# Mutating a minibinder against a host attachment protein

A lone tryptophan, the only one in this host attachment protein from Gammaproteobacteria, sits on a strand among hydrophobic and acidic neighbors. That surface was the site for a 93-residue helical minibinder.

Target sequence: MPDWIVVADASKAIVYAQDRPKGELLEVMDLVHPEARVKDSALKTDHPGVPEKGSVRQTEDQRFARDIMAKVRHALDTNEIGGFYMAAPPHFLGLLRDSMDNHLRKSLHRDLDKNLTGAAQGDVIAAFSYPTIRT

Starting binder: SKELREEFEGIANDAIKMAEEIINDPKFKKYKDLFEKILKQVKDLKKGKIKDPKKMFKENFEKLKKAGLSPETKVLKLLFLIMRAVKKAVKLN

Folding the sequences together gives this model.
């Protein structure tokens, strides 16, 4: 079974598959966060004195993180992958971690607090070319 | 070299077996014509009848990705097998 490598930030995720250590990647899906294309000022609000536009964005970021982890969980549950890696900026990585259950945590080989969404595939391979032992 | 040719033929045979397995899997019934075409192309690759092996792989990969099939375990295994067979076919020429 291949592994997945999830490269994400709050705006998008790219999922790669890798069938052997240090092997080439195939980009198997792209996920775009719907709210990343719409500014918070476009949301309808009738909130006299509500100061926290950031709380709406943070809730949508949490939803996006859960959606990413749901795709990984589905792939694990259907035996499509053996395990996975993930990379994201520190805050979004925290949201991804918070969206994981015990099965996901046991299947996670490694994570990195780095935004690799703009990285060439060779750099993604290099970032994760490390031991696959244990979650 | 003899070793490279043996490796190529082994990988191409594994790709043929995986494509046949997908064709016979009810999960992929509505894509049977697509995978039968891919099977023929891999057989032709093994026989040296593919003019541009890299183009053949790229077109099939993009088609399978657009169909949402590239995350499927058997399809992904097939894609990696074909990719490796193509890389060796290019080196043999």
């Amino acid at each position: 079974m291949p592994d997945w490598i999830v490269v994400a930030d709050a705006s998008k995720a790219i999922v790669y598959a890798q069938d052997r250590p240090k092997g080439e990647l195939l980009e198997v899906m792209d996920l775009v966060h719907p709210e990343a294309r719409v500014k918070d000022s476009a949301l309808k609000t009738d909130h006299p004195g509500v100061p926290e536009k950031g709380s709406v964005r943070q809730t949508e970021d949490q939803r996006f993180a859960r959606d990413i982890m749901a795709k990984v969980r589905h792939a694990l549950d259907t035996n499509e992958i053996g395990g996975f890696y993930m990379a994201a900026p520190p805050h979004f990585l925290g949201l991804l971690r918070d969206s994981m259950d015990n099965h996901l945590r046991k299947s996670l080989h490694r994570d990195l607090d780095k935004n690799l969404t703009g990285a060439a595939q060779g750099d993604v391979i290099a970032a994760f070319s490390y031991p696959t032992i244990r979650t | 070299s003899k070793e490279l040719r043996e490796e190529f033929e082994g990988i191409a045979n594994d790709a043929i077996k995986m494509a046949e397995e997908i064709i016979n899997d009810p999960k992929f019934k509505k894509y049977k014509d697509l995978f039968e075409k891919i099977l023929k192309q891999v057989k032709d690759l093994k026989k040296g009848k593919i003019k541009d092996p890299k183009k053949m792989f790229k077109e099939n990969f993009e088609k399978l990705k657009k169909a949402g099939l590239s995350p499927e375990t058997k399809v992904l295994k097939l894609l990696f097998l074909i990719m490796r067979a193509v890389k060796k076919a290019v080196k043999l020429n």

All structures and outcomes here were computed, with a prediction rather than an assay settling each comparison. Each candidate was made from the template, the best design so far, and judged against it. Mutations always refer to the binder.

## F61H

With F61H in helix 3, the binder was predicted to grip the target far more tightly than the starting design did. Phe61 had rested against target Leu26. His61 kept that contact, reached target Glu27 and hydrogen-bonded to its backbone, which a phenyl ring cannot do. A ring able both to pack and to bond to a strand probably explained the gain. Binder Lys65 also met target Val28, and binder Pro71 met target Trp4. This candidate became the template.

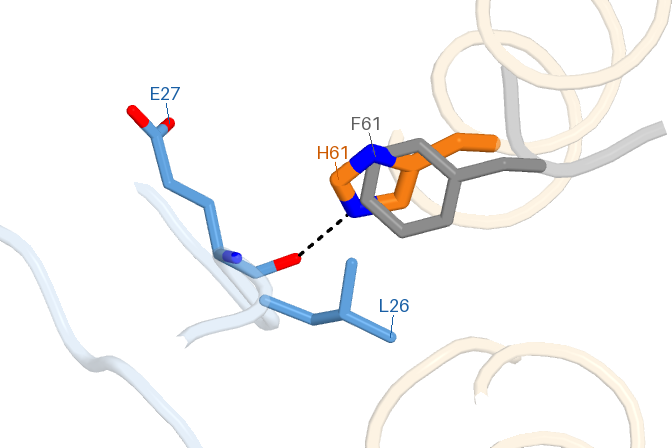
F61H beside target Leu26 and Glu27, with the old side chain gray, the new one orange and target residues blue. Dashes in these pictures mark polar contacts in a single prediction; some don't hold up in repeat predictions, and the text doesn't count them.

## H61E, T73I and F80W

Together, H61E, T73I and F80W seemed to diminish predicted affinity sharply, and the template was kept. The candidate could not be placed reliably on the target. It gave up the His61 ring and, in helix 4, enlarged Phe80, which had lain against target Ala17, Gln18, Asp19 and Leu26. Either change could have hurt, while Thr73 had only grazed the target.

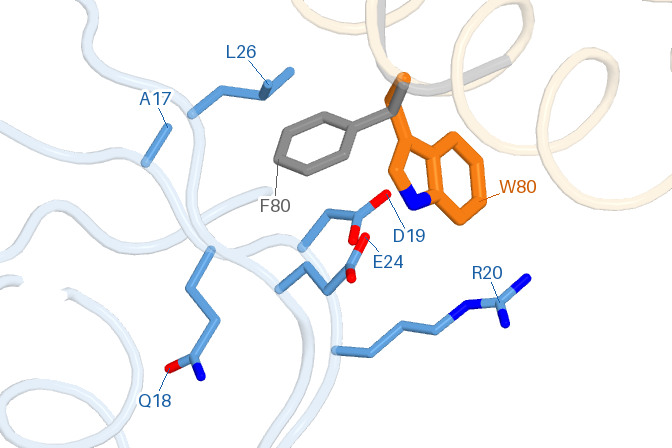
F80W laid onto the template's pose, with target Ala17 to Arg20, Glu24 and Leu26.

## K65E, S70N and E72R

Against the template, the K65E, S70N and E72R candidate was modelled to bind more weakly, and it was dropped. Lys65 in helix 3 had formed salt bridges with target Glu27 and Asp30, whereas Glu65 put a negative charge near Glu27, a plausible penalty. In the binder's loop, Asn70 bonded to the backbone of target Glu27 instead of Val28, and Arg72 scarcely reached target Glu80.

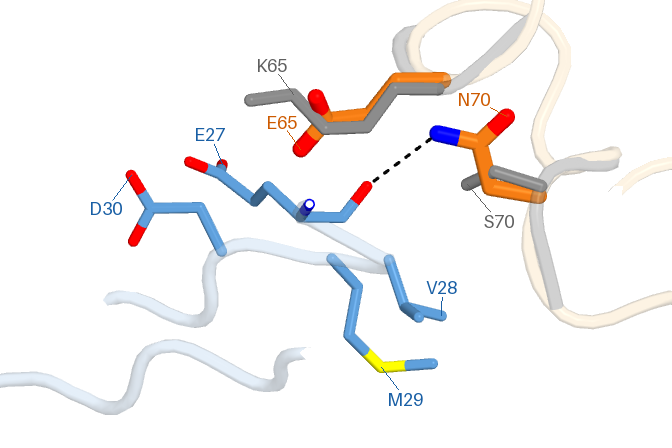
K65E and S70N beside target Glu27, Val28, Met29 and Asp30.

## E21I and E72F

Computed binding strength with E21I and E72F was higher than for the template. Glu72 had held its charge near target Glu80, and Phe72 packed against that residue instead, presumably relieving repulsion. Binder Thr73 also gained a hydrogen bond to the same glutamate's backbone. Position 21 in helix 1 had no lasting target contact before or after, though an indirect contribution could not be excluded. Both mutations were carried forward.

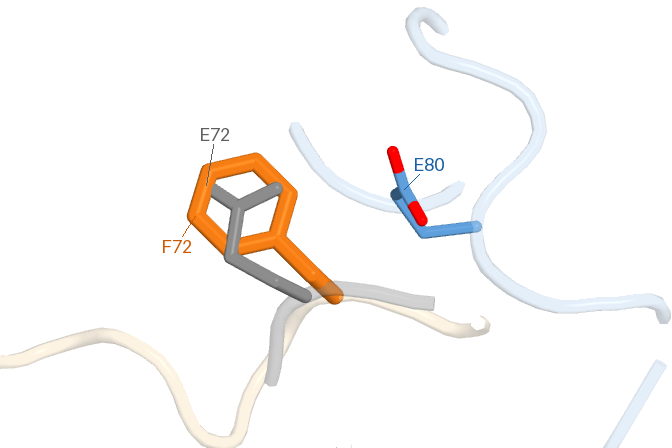
E72F beside target Glu80.

## K65H, S70W and R84W

Once K65H, S70W and R84W were made, the binder was expected to hold the target far more loosely, so the template stayed. No dependable pose emerged. The mutations replaced the salt-bridging Lys65, the small Ser70 that bonded to the backbone of target Val28, and Arg84, the helix 4 partner of target Asp19. Lost charge pairing and added bulk may both have mattered.

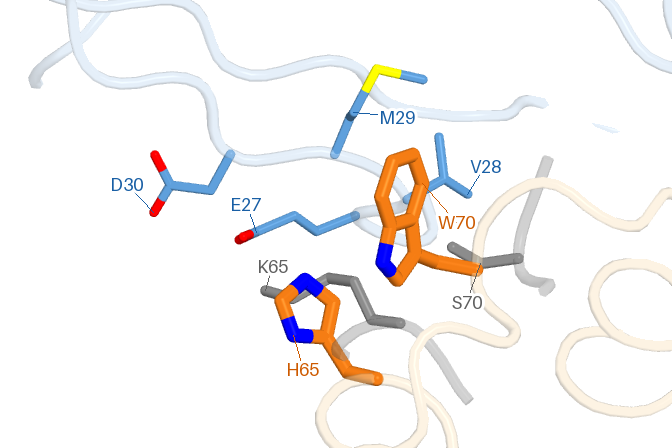
K65H and S70W with target Glu27, Val28, Met29 and Asp30.

## E9L, N60I and T73A

The combination of E9L, N60I and T73A appeared to enhance predicted affinity, and all three entered the template. Positions 9 in helix 1 and 60 in helix 3 made no consistent target contact in either form. Ala73 in helix 4 kept its backbone hydrogen bond and packing with target Glu80, but shed threonine's other bonds to it and the contacts with target Met1 and Pro2. These contacts did not explain the improvement.

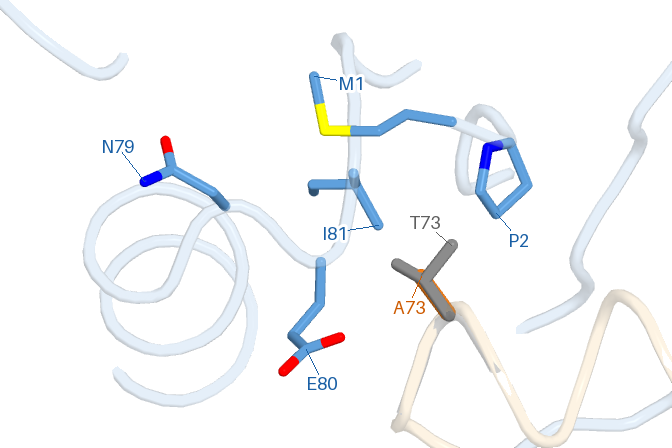
T73A with target Met1, Pro2, Asn79, Glu80 and Ile81.

## P71M and F72H

The P71M and F72H candidate and the template were predicted to bind about equally. In the binder's loop, Met71 preserved proline's contacts with target Trp4 and Met29, though not Val28. His72 still lay against target Glu80 and added a hydrogen bond to it. The new side chains apparently did much the same work as the old, and neither was adopted.

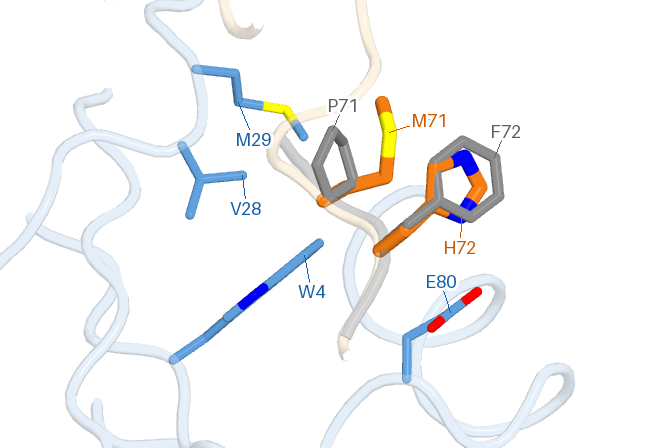
P71M and F72H with target Trp4, Val28, Met29 and Glu80.

## H61N, K65R and F80N

Modelled binding strength with H61N, K65R and F80N fell far below the template's, and the candidate was discarded. It had no trustworthy pose to inspect. Arginine conserved the charge at position 65, so suspicion fell on the loss of the rings at 61 and 80, both of which had covered target Leu26. Their separate effects were unknown.

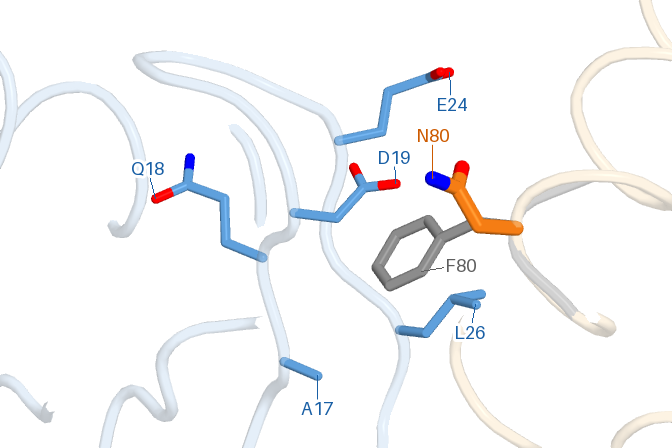
F80N laid onto the template's pose, with target Ala17, Gln18, Asp19, Glu24 and Leu26.

## A73K and M83K

With A73K and M83K in helix 4, the predicted grip was about as tight as the template's. Lys73 retained the backbone hydrogen bond to target Glu80 and also reached target Pro2 and the Asn79 backbone. Lys83 traded methionine's packing against target Glu24 and Leu26 for a salt bridge to Glu24 and a bond to the Leu25 backbone. Gains and losses may have cancelled, and the template stood.

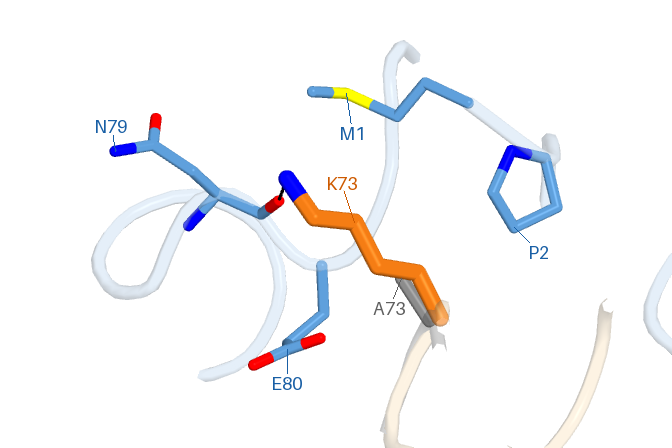
A73K with target Met1, Pro2, Asn79 and Glu80.

## K65I and R84K

K65I and R84K seemed to leave computed affinity intact, and were not carried forward. Lys84 paired with target Asp19 as arginine had. Ile65 touched target Glu27 but lost the salt bridges to Glu27 and Asp30. Those bridges therefore looked dispensable, suggesting that the earlier K65E candidate had suffered from repulsion or from its other mutations.

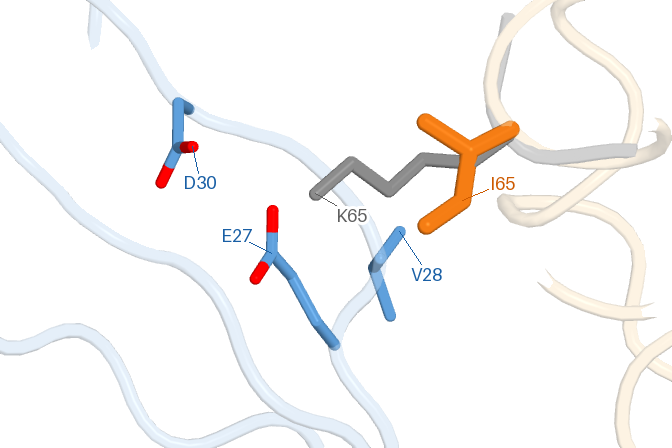
K65I beside target Glu27, Val28 and Asp30.

## L76K

Compared with the template, the L76K candidate was predicted to bind far more weakly, and it was rejected. Leu76 in helix 4 had nestled against target Ala17 and Val28, and with lysine no convincing complex was found. This single mutation isolated the position's importance. The likely cause was the cost of burying a charge against two nonpolar side chains.

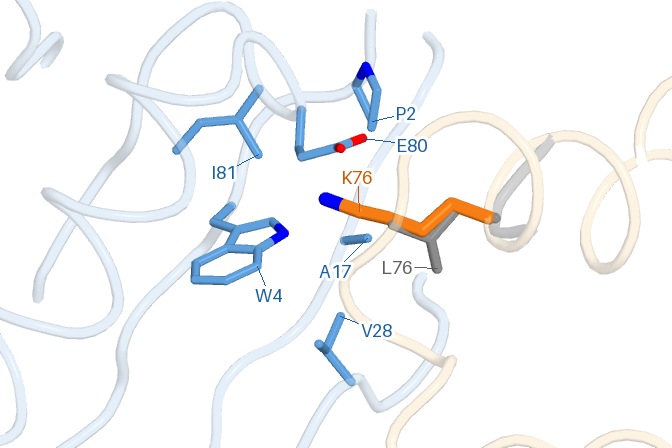
L76K laid onto the template's pose, with target residues including Trp4, Ala17 and Val28.

## P71V and A73R

Predicted binding strength for P71V with A73R was much lower than for the template, which was retained. Val71 lost proline's hold on target Trp4, Val28 and Met29. Arg73 touched target Trp4 and Ala75 and formed a salt bridge with Glu80, but lacked alanine's backbone bond. Binder Ser70 lost its bond to target Val28, and binder Lys27 and Lys65 lost their bridges to target Glu80 and Asp30, respectively. The loop seemed to have shifted, though either mutation could have been responsible.

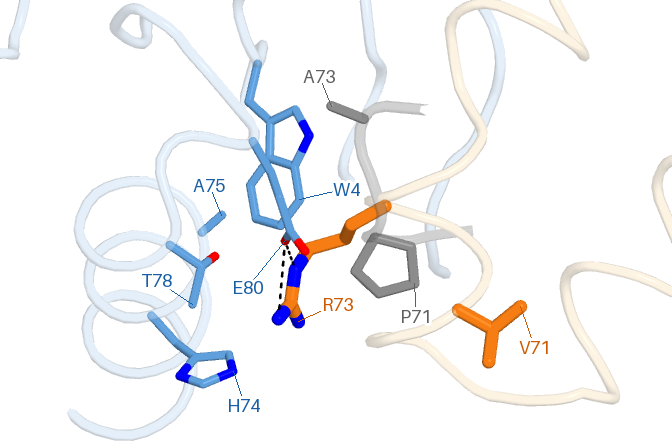
A73R and P71V, with the old binder laid onto the new pose, near target Trp4, His74, Ala75, Thr78 and Glu80.

## A73R, L76W and F80T

After A73R, L76W and F80T, all in helix 4, the modelled grip was far looser, and none was kept. The binder's placement was uncertain. Tryptophan may have been too large for leucine's place against target Ala17 and Val28, and threonine too small to replace the Phe80 ring. Arg73 could also have contributed.

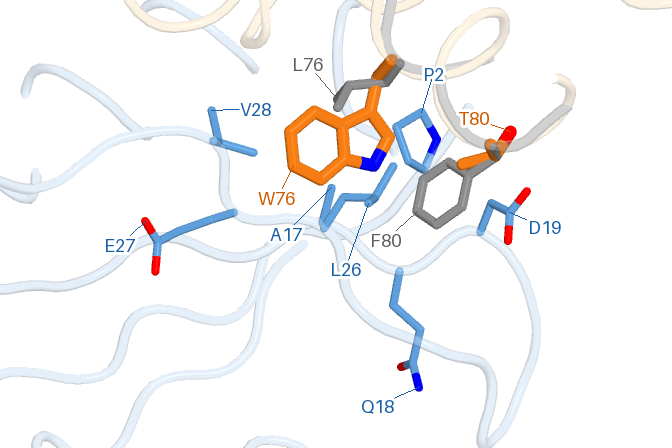
L76W and F80T laid onto the template's pose, with target residues including Ala17, Asp19, Leu26 and Val28.

## A73L and F80Y

A73L and F80Y appeared to reduce predicted affinity, leaving the template in place. Leu73 kept alanine's contacts and added target Pro2. Tyr80 hydrogen-bonded to the backbones of target Ala17, Asp19 and Glu24, but no longer packed against Ala17 and Gln18. Binder Pro71 also lost target Met29, while binder Lys27 and Phe72 lost target Glu80. The added hydrogen bonds apparently did not repay these losses.

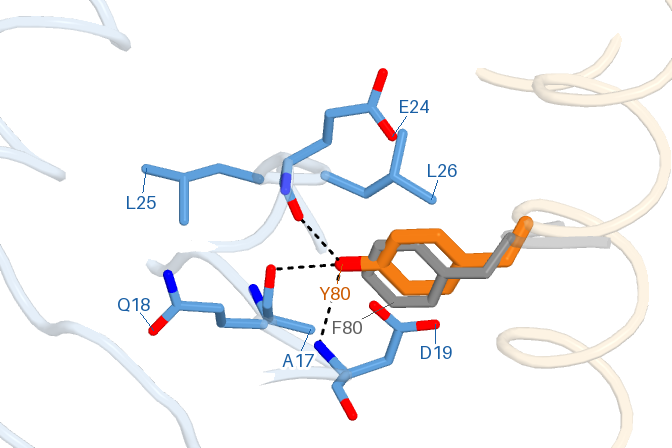
F80Y with target Ala17 to Asp19 and Glu24 to Leu26.

## P71W and R84E

The P71W and R84E candidate was computed to bind much more weakly than the template, and was set aside. No reliable arrangement of the two chains was found. Glu84 would have faced target Asp19 with a like charge where arginine had made a salt bridge, and Trp71 may have crowded proline's place beside target Trp4 and Met29.

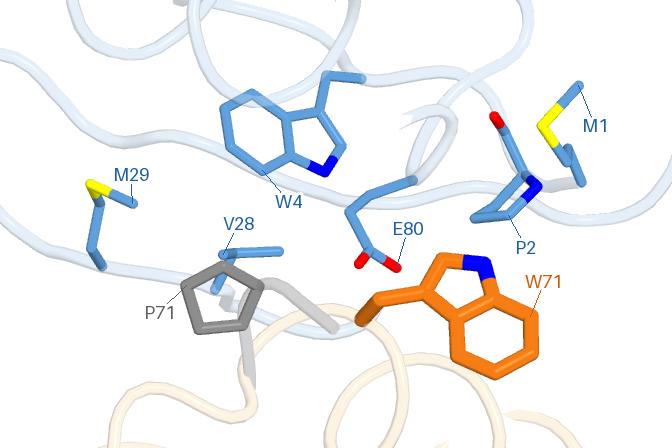
P71W laid onto the template's pose, with target residues including Trp4, Val28 and Met29.

## K87H

Expected binding strength with K87H was about level with the template's. Lys87 in helix 4 had leaned on target Glu24 and formed a salt bridge with it, while His87 offered a hydrogen bond. One polar contact seemed able to stand in for the other, and the template kept its lysine.

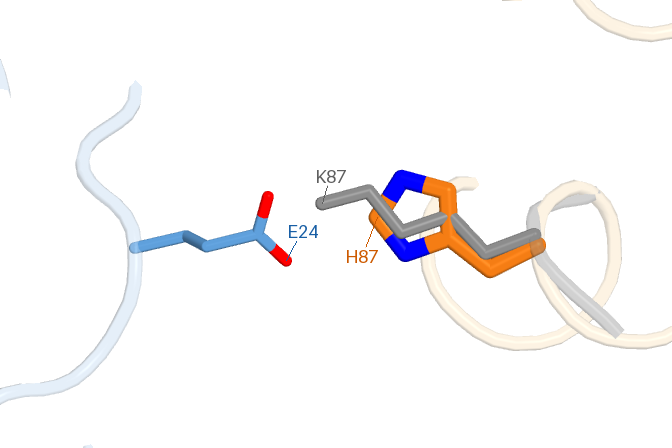
K87H beside target Glu24.

## The resulting design

The best design carried E9L, E21I, N60I, F61H, E72F and T73A. It was predicted to bind far better than the starting binder, with a confidently modelled interface.

Final binder: SKELREEFLGIANDAIKMAEIIINDPKFKKYKDLFEKILKQVKDLKKGKIKDPKKMFKEIHEKLKKAGLSPFAKVLKLLFLIMRAVKKAVKLN

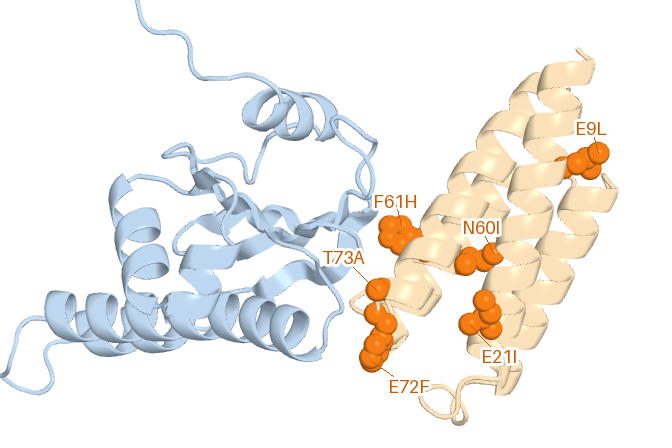
The final complex, with the target pale blue, the binder pale orange and side chains that differ from the start as orange spheres.

## What this target wanted from a binder

The predictions favored a hydrophobic center, with binder Leu76 against target Ala17 and Val28, and binder Phe57, Phe80 and Met83 around target Leu26. Beside it they favored histidine at binder position 61, packing while bonding to the backbone of target Glu27. Single mutations supported His61 and Leu76, whereas the case for Phe80 came only from combinations.

In and near the binder's loop, the favored arrangement had Ser70 bonding to the backbone of target Val28, proline or methionine at 71 against target Trp4 and Met29, and an uncharged ring at 72 beside target Glu80. Alanine or lysine at 73 preserved a backbone bond to that glutamate. Elsewhere there was latitude: binder position 84 accepted arginine or lysine opposite target Asp19, and Ile65, Lys83 and His87 were tolerated.

The predictions most clearly disfavored lysine at binder position 76. With less certainty about individual causes, they also argued against replacing Phe80 or His61, placing acids at 65, 72 or 84 opposite the target's own, putting tryptophan at 70, 71 or 76, and pairing Val71 with Arg73.